# Tuning a nanobody against a carboxymuconolactone decarboxylase-like protein

The surface this nanobody covers is almost entirely helical. Near the target's N-terminus, proline, phenylalanine and valine form a hydrophobic patch, while the neighbouring helices present a mix of polar and charged side chains. The target is a bacterial protein with a carboxymuconolactone decarboxylase-like domain.

Target sequence: MDKHDSELPKTFVAFSDRFPELQEAHQQLGKALADAGPLDEKSRALVKLGVCVGAGRESALKSHVRRSLELGLTREEIEHALVLGMNSIGFPATVAAWQWAQEALSQK

Starting nanobody: QLQLVESGGGLVQAGGSMRLSCAASGSIPAIYMGWHRQAPGKQRELVAAIVYDRISYDDSVKGRFTISRDNTKNTVYLQMNSLKVEDTAVYYCARVVQRDGLNLYWGQGTQVTVSS

Backbone model:
């Protein structure tokens, strides 16, 4: 297994257990961000996919792809969001993210 | 708010078996479902986890404990066999879900006491 990807959720739990007030603040921030404007949950998920492509974080991207599928977004909608920022972040980074997403899309 | 409720703990003799359950109040799939334990005077430590679809165990419980899940009941289990006095601890379940950020939830804990 890629030890990096499967270890991030464990590391997140360990960090959050060590710093519980930071985790609580982070969760509250997430709720406030979701409530800050009119975008529905599907639209916010698509925006987060684009952010994850730009940040280059494989495990976060796969997590958001899985969540997007659970929300009822189609493969076509998800892939469009993944590639939409290519002219901002470049071709290689976009292709890498698209390849990572194929794993989550195929495990439907 | 997702709520986690552990059950199944109690007193058991060394060599015995016990099954813990952790029921969740919601159906949002988790990227992490784990059991942790805290013995008196020690820090809470990972026992077993399902991370995405991969299972891992602490070395001290491999071959004796089995983590499993039933997604239709939103429940995660820890089957504990060949229990040792050293397994005595409060056992907590934890879940991480992706919902506008990563969200960590802990159960209230269930005491497991293994007597010699």
């Amino acid at each position: 297994m890629d030890k990096h990807d499967s270890e991030l959720p464990k590391t997140f739990v360990a960090f959050s257990d060590r710093f519980p007030e930071l985790q609580e603040a982070h969760q509250q921030l997430g709720k406030a961000l979701a409530d800050a404007g009119p975008l529905d949950e599907k639209s916010r998920a698509l925006v987060k996919l684009g952010v994850c492509v730009g940040a280059g974080r494989e495990s976060a991207l796969k997590s958001h792809v899985r969540r997007s599928l659970e929300l009822g977004l189609t493969r076509e909608e998800i892939e469009h969001a993944l590639v939409l920022g290519m002219n901002s972040i470049g071709f290689p980074a976009t292709v890498a993210a698209w390849q990572w997403a194929q794993e989550a899309l195929s495990q439907k | 708010q997702l709520q986690l409720v552990e059950s199944g703990g109690g007193l058991v003799q060394a060599g015995g078996s016990m099954r813990l359950s952790c029921a969740a109040s919601g159906s949002i799939p988790a990227i992490y479902m784990g059991w942790h334990r805290q013995a008196p005077g020690k820090q809470r430590e990972l026992v077993a986890a399902i991370v995405y679809d991969r299972i891992s165990y602490d070395d001290s419980v491999k071959g004796r404990f089995t983590i499993s899940r039933d997604n239709t009941k939103n429940t995660v289990y820890l089957q504990m066999n060949s229990l040792k006095v050293e397994d005595t601890a409060v056992y907590y379940c934890a879940r991480v879900v992706q919902r506008d950020g990563l969200n960590l939830y802990w159960g209230q804990g269930t005491q497991v006491t293994v007597s010699s």

Every structure and outcome here is a model's prediction, and none has been tested experimentally. Each mutant is made from the best design so far, the incumbent, and compared with it. Numbering runs sequentially along each chain rather than by an antibody scheme, and residues belong to the binder unless marked as the target's.

## 1. Y32F+L102I

Q: What is the expected outcome of Y32F+L102I relative to the starting design?

A: Binding is likely impaired, so the start stays. Y32 in CDR1 rests on target P9, K10 and V13, and L102 in CDR3 on target F12. The mutant cannot be placed reliably, leaving open whether the lost hydroxyl or the altered branching matters.

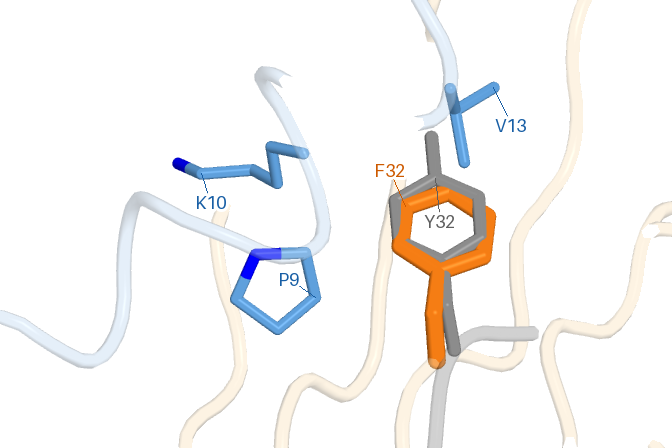
Y32F beside target P9, K10 and V13, with the old side chain gray, the new one orange and target residues blue. These views use one predicted model apiece and draw its polar contacts as dashes; some don't hold up in repeat predictions, and the text doesn't count them.

## 2. Y32F+G101L

Q: What would you expect from Y32F+G101L?

A: Expect much weaker binding. The same hydroxyl goes, and leucine replaces a CDR3 glycine with no steady target contact. That glycine may help the loop turn, but there is no dependable pose to check.

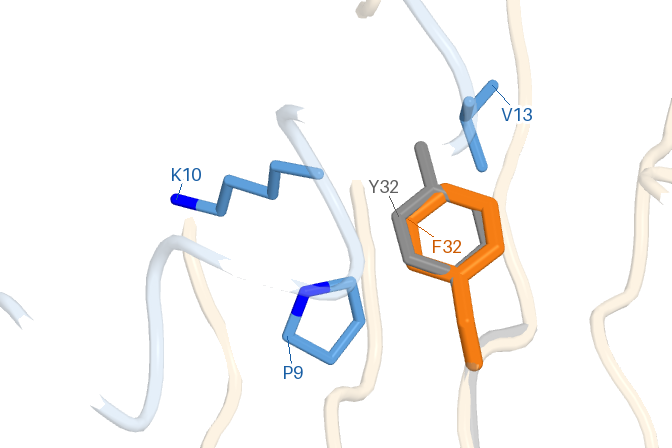
Y32F laid onto the earlier design's pose, with target P9, K10 and V13.

## 3. R99G+N103Y

Q: Does R99G+N103Y weaken or strengthen the grip?

A: It is predicted to strengthen it, and becomes the incumbent. In CDR3, R99 forms a salt bridge with target E41 but sits near the like charge of target R67. Glycine gives up the bridge and may relieve that repulsion. Y103 keeps asparagine's contact with target Q27 and adds G30, while binder D100 gains a backbone hydrogen bond to target K48. Either mutation could be responsible.

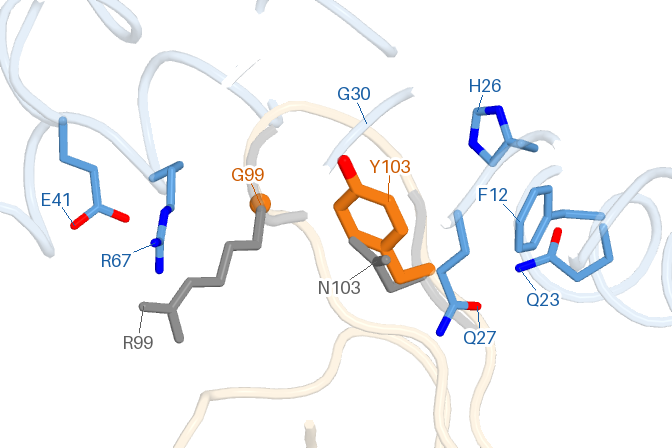
R99G+N103Y with target Q27, G30, E41 and R67.

## 4. V96I+L104Y

Q: How should V96I+L104Y compare with the incumbent?

A: Binding is likely far poorer. In CDR3, V96 lies against target F12, and L104 against target V13 and Q23. Both replacements are larger, so crowding is plausible, though no convincing complex emerges.

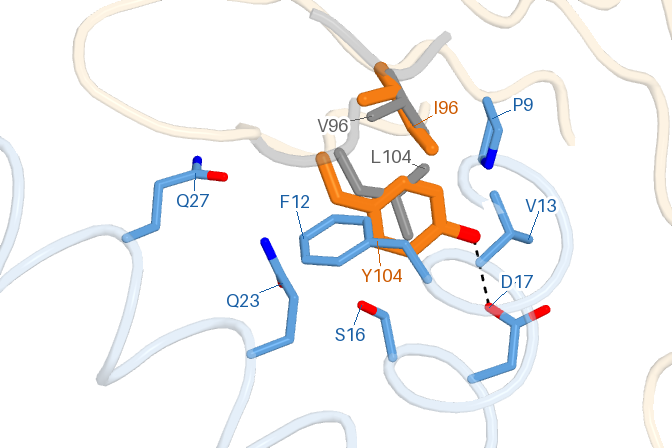
V96I+L104Y with target F12, V13, Q23 and Q27.

## 5. I31E+L102I

Q: What should happen with I31E+L102I?

A: Expect roughly unchanged binding, so neither mutation is kept. In CDR1, position 31 trades packing on target P9 for a hydrogen bond to target S63. I102 preserves leucine's contact with target F12 and its backbone hydrogen bond to target H26. This tolerance casts suspicion on Y32F in mutant 1.

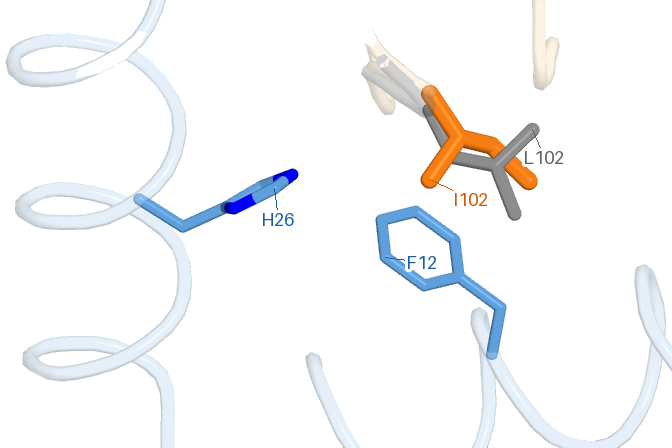
L102I beside target F12 and H26.

## 6. Q98Y+Y103Q

Q: Does Q98Y+Y103Q tighten or loosen the hold?

A: It loosens it, by prediction. Q98 in CDR3 hydrogen-bonds to target H64 and touches target S63 and R67, a polar site that tyrosine may fit poorly. The ring against target Q27 and G30 also goes. Without a trustworthy pose, the cause stays uncertain.

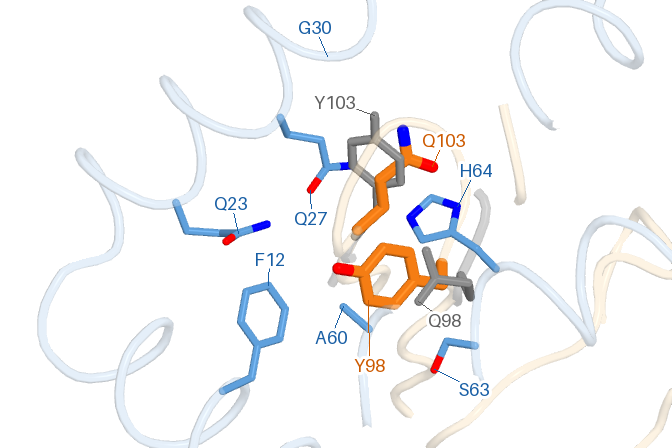
Q98Y+Y103Q with target Q27, G30, S63 and H64.

## 7. Y32E+Y105R

Q: What is the outlook for Y32E+Y105R?

A: Binding is likely severely impaired, and the model finds no reliable arrangement. Y32E puts a charge where a ring covers target P9 and V13, which seems costly even with target K10 nearby. Y105 in CDR3 only grazes target Q27, but replacing it could also contribute.

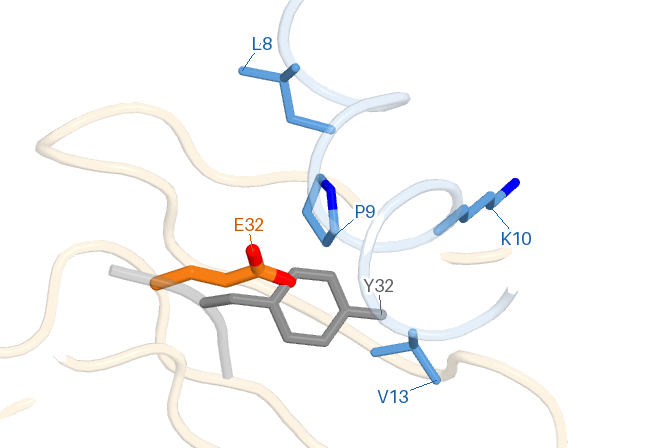
Y32E beside target L8, P9, K10 and V13.

## 8. V96E+L102F

Q: What would V96E+L102F do?

A: Expect far weaker binding. Both original side chains touch target F12, and burying a carboxylate against that ring would probably be unfavorable. The mutant's placement is too uncertain to show how F102 fits.

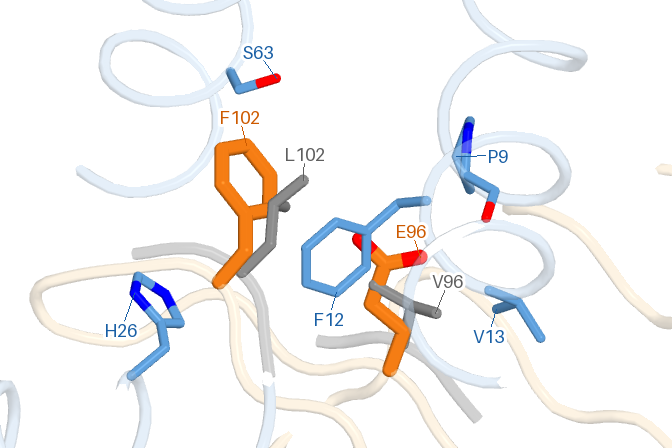
V96E+L102F with target P9, F12, V13 and H26.

## 9. L102W+Y103Q

Q: Is the grip stronger or weaker with L102W+Y103Q?

A: Neither: it is predicted to be essentially unchanged, and the incumbent stays. W102 spreads beyond target F12 onto L8 and P9, while Q103 keeps target Q27 but loses G30. A gain and a loss may be cancelling.

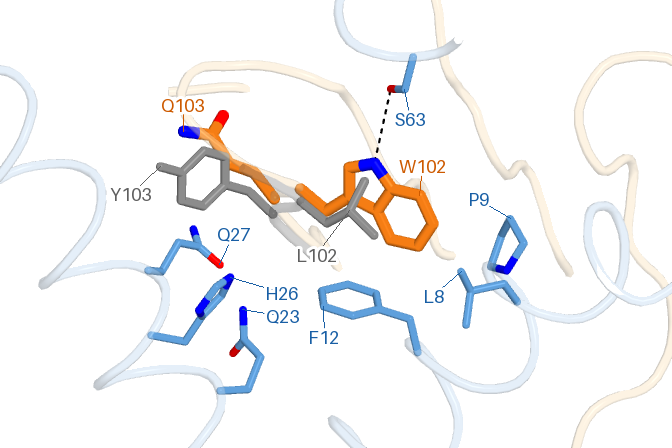
L102W+Y103Q with target L8, P9, F12 and Q27.

## 10. Y32F+D100T

Q: Where should Y32F+D100T stand against the incumbent?

A: Likely far behind, with no credible bound pose. Threonine cannot keep the salt bridge from D100 in CDR3 to target R44. Y32F again accompanies a loss, hinting that the hydroxyl matters, although the tyrosine's packing contacts do not explain why.

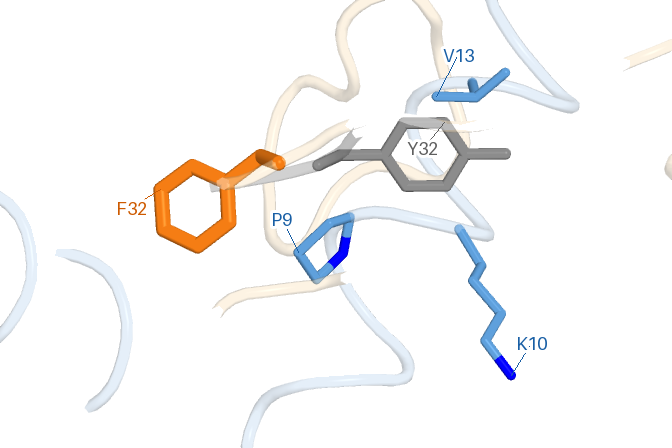
Y32F superimposed on the earlier design's pose, near target P9, K10 and V13.

## 11. I31W+L104R

Q: What would you anticipate from I31W+L104R?

A: Expect a large drop in binding. I31 sits on target P9, and L104 on target V13 and Q23. Bulk at the first site or charge at the second could disrupt packing, but the model cannot dock this mutant with confidence.

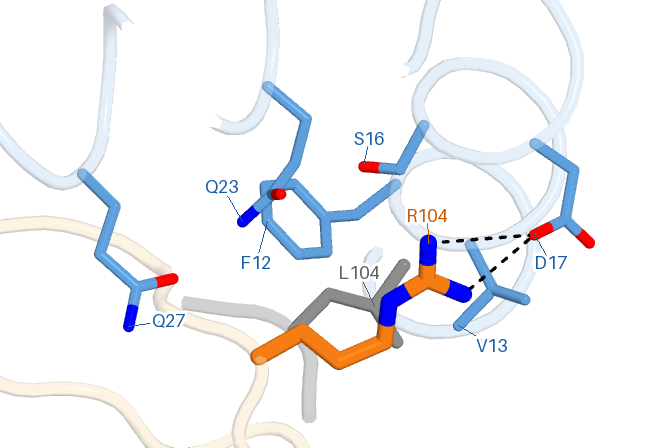
L104R among target F12, V13, D17 and Q23.

## 12. Q98E+L102W

Q: Does Q98E+L102W weaken or strengthen binding?

A: The prediction is that it strengthens it, and both mutations carry forward. Position 98 exchanges its hydrogen bond to target H64 for one to S63, and its new charge pairs with target R66. W102 covers target L8, P9 and F12 and also hydrogen-bonds to target S63. An indole, broad and bearing an NH group, plausibly suits this border between hydrophobic and polar surfaces. The pair wins despite losing D100's salt bridge to target R44 and Y103's contact with target G30.

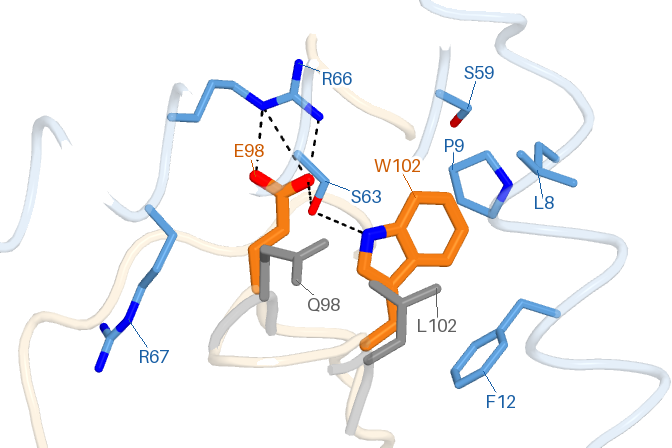
Q98E+L102W with target L8, P9, F12, S63 and R66.

## 13. V51Y+Y103W

Q: What outcome is expected for V51Y+Y103W?

A: Binding is likely comparable, so the incumbent stands. In CDR2, Y51 retains valine's contacts with target P9 and K10, leaves S6 and hydrogen-bonds to E7. W103 touches target Q27 and K31 instead of H26 and Q27. Losses elsewhere, including I31's packing on target P9, may offset the new contacts.

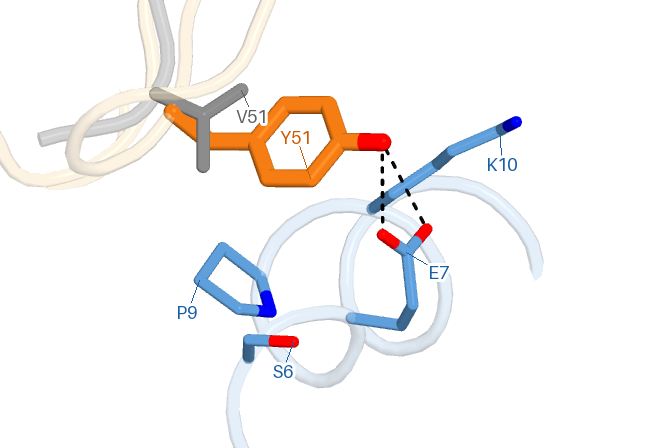
V51Y beside target S6, E7, P9 and K10.

## 14. D100W+W102F

Q: What happens if we apply D100W+W102F?

A: Expect weaker binding. W100 gains packing on target A45, K48, H64, R67 and L71, but loses the backbone hydrogen bond to K48 and removes an acid from a basic region. F102 still covers target L8, P9 and F12, without the hydrogen bond to S63. The added packing apparently cannot repay the polar losses.

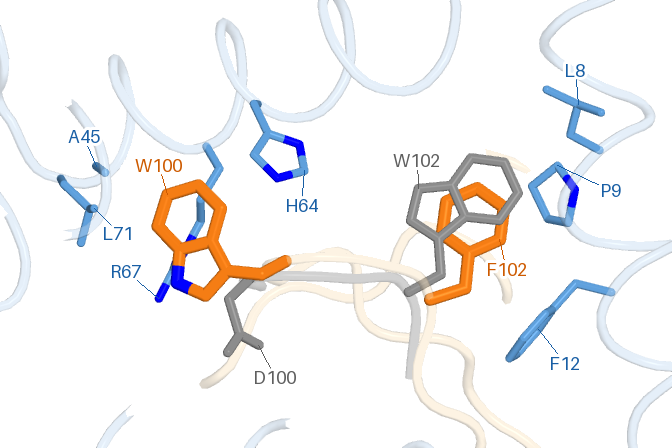
D100W+W102F with target L8, F12, A45, H64, R67 and L71.

## 15. W102L+Y103Q

Q: Does W102L+Y103Q help or hurt the grip?

A: It is predicted to hurt. L102 keeps target L8 and F12 but loses P9 and the hydrogen bonds to H26 and S63. Q103 merely brushes target Q27, where tyrosine packs. Both smaller side chains seem to fill this surface less well.

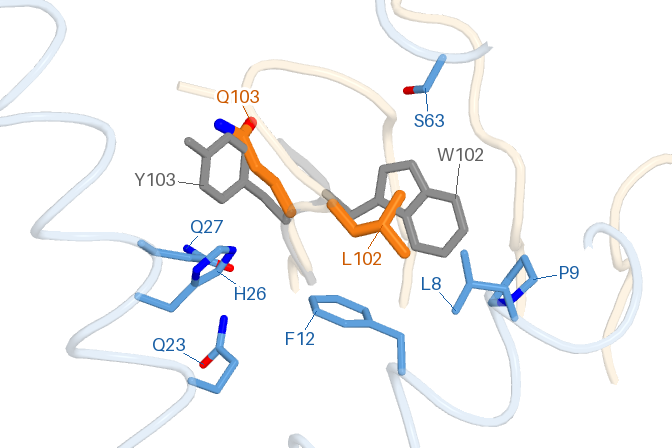
W102L+Y103Q with target P9, F12, H26, Q27 and S63.

## 16. G99K+Y103Q

Q: How is G99K+Y103Q expected to fare?

A: Binding is likely impaired. Glycine skims target H64 and R67, whereas K99 just reaches target E41 without forming a salt bridge. Q103 holds target Q27 but loses H26, and binder L104 leaves target Q23. Thinner packing or the restored positive charge could be the cost.

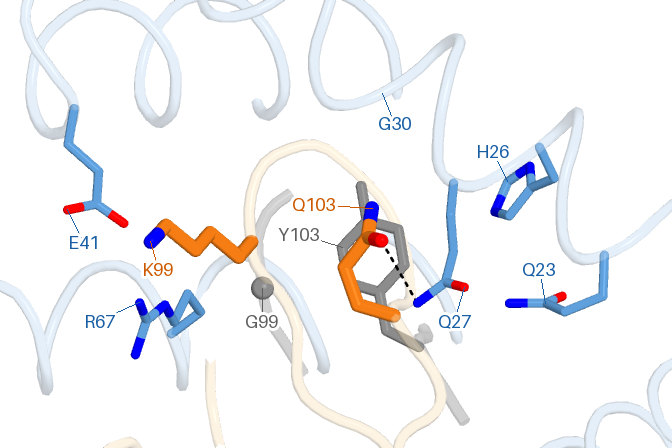
G99K+Y103Q with target Q23, H26, Q27, E41 and R67.

## 17. Y52F+D100E

Q: What would you expect of Y52F+D100E?

A: Expect stronger binding, probably, making this the incumbent. In CDR2, F52 keeps tyrosine's contacts with target S6 and P9 and adds M1 and R66. E100 retains the backbone hydrogen bond to target K48, touches target A34 and restores the salt bridge to target R44. Glutamate's extra methylene may supply the needed reach, though the two mutations cannot be credited separately.

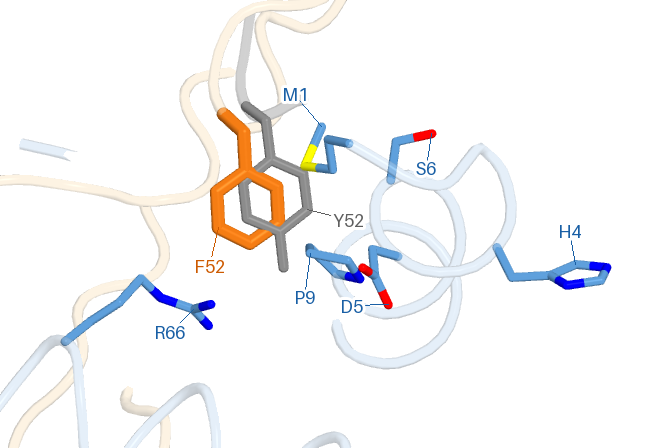
Y52F beside target M1, S6, P9 and R66.

## 18. G99P+L104Y

Q: Does G99P+L104Y loosen or tighten the grip?

A: It loosens it sharply in the model, which settles on no clear pose. Proline restricts a backbone that glycine leaves flexible. Tyrosine enlarges a residue that lies on target Q23 and makes a backbone hydrogen bond to target Q27. Either could unseat CDR3.

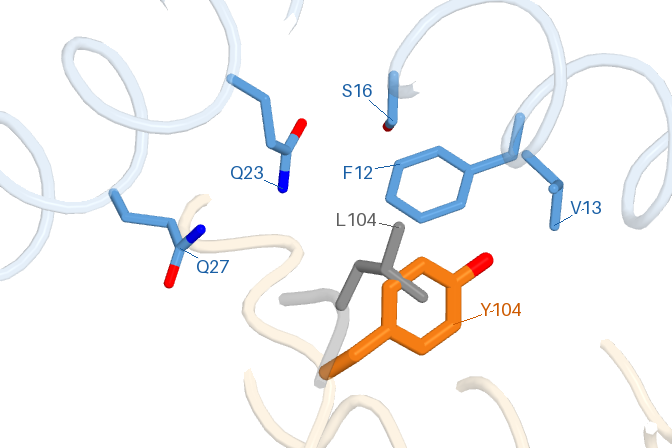
L104Y among target F12, V13, Q23 and Q27.

## 19. I31V+E100G

Q: What is the expected result of I31V+E100G?

A: Binding is likely impaired, and the incumbent stays. V31 still contacts target P9, but G100 gives up the salt bridge to target R44, the packing on A34 and the backbone hydrogen bond to K48. That makes E100G the likelier cause, though it is not tested alone.

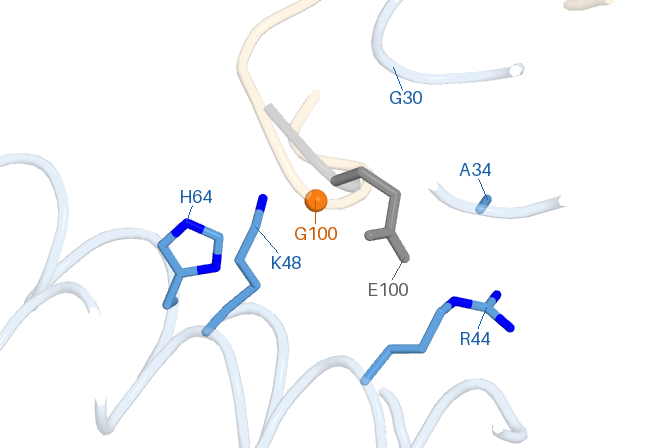
E100G with target A34, R44 and K48.

## The resulting design

The best design is mutant 17, which carries Y52F+Q98E+R99G+D100E+L102W+N103Y relative to the start. It is predicted to bind far better than the starting nanobody, with moderate confidence in the modelled interface.

Final sequence: QLQLVESGGGLVQAGGSMRLSCAASGSIPAIYMGWHRQAPGKQRELVAAIVFDRISYDDSVKGRFTISRDNTKNTVYLQMNSLKVEDTAVYYCARVVEGEGWYLYWGQGTQVTVSS

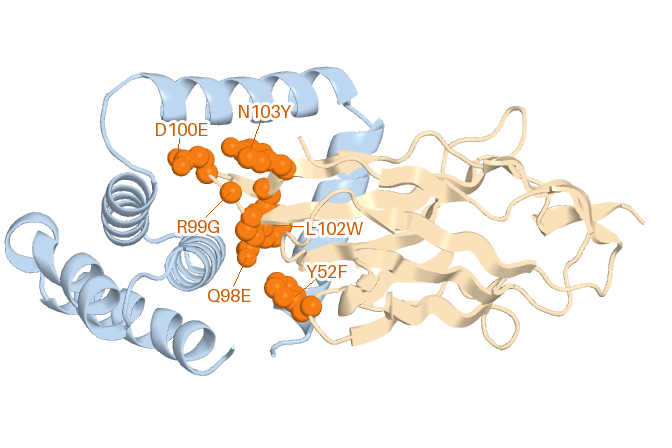
The final complex, with the target pale blue, the binder pale orange and side chains that differ from the start as orange spheres.

## What this target wants

Because the mutations come in pairs, preferences at single positions are inferences. Around the target's hydrophobic patch, the predictions favor aromatic rings supported by compact aliphatic side chains. Y32 covers target P9, K10 and V13, F52 meets target M1, S6 and P9, and W102 spans target L8, P9 and F12 while hydrogen-bonding to S63. Binder I31, V51 and V96 fill in around them, with some tolerance for change at 31 and 51.

On the basic side, the predictions favor acids: E98 for target R66 and E100 for target R44, with glycine between them. They also favor an aromatic residue at 103 against target Q27, and leucine at 104 against target Q23. The binder's framework contributes too, with its own R44 and W106 meeting target D17.

The changes to avoid, judging by the predicted losses, are replacing Y32, putting larger or charged residues at 96 or 104, and removing the acid at 100. Lysine or proline at 99, tyrosine at 98 and leucine at 101 also appear only in losing mutants.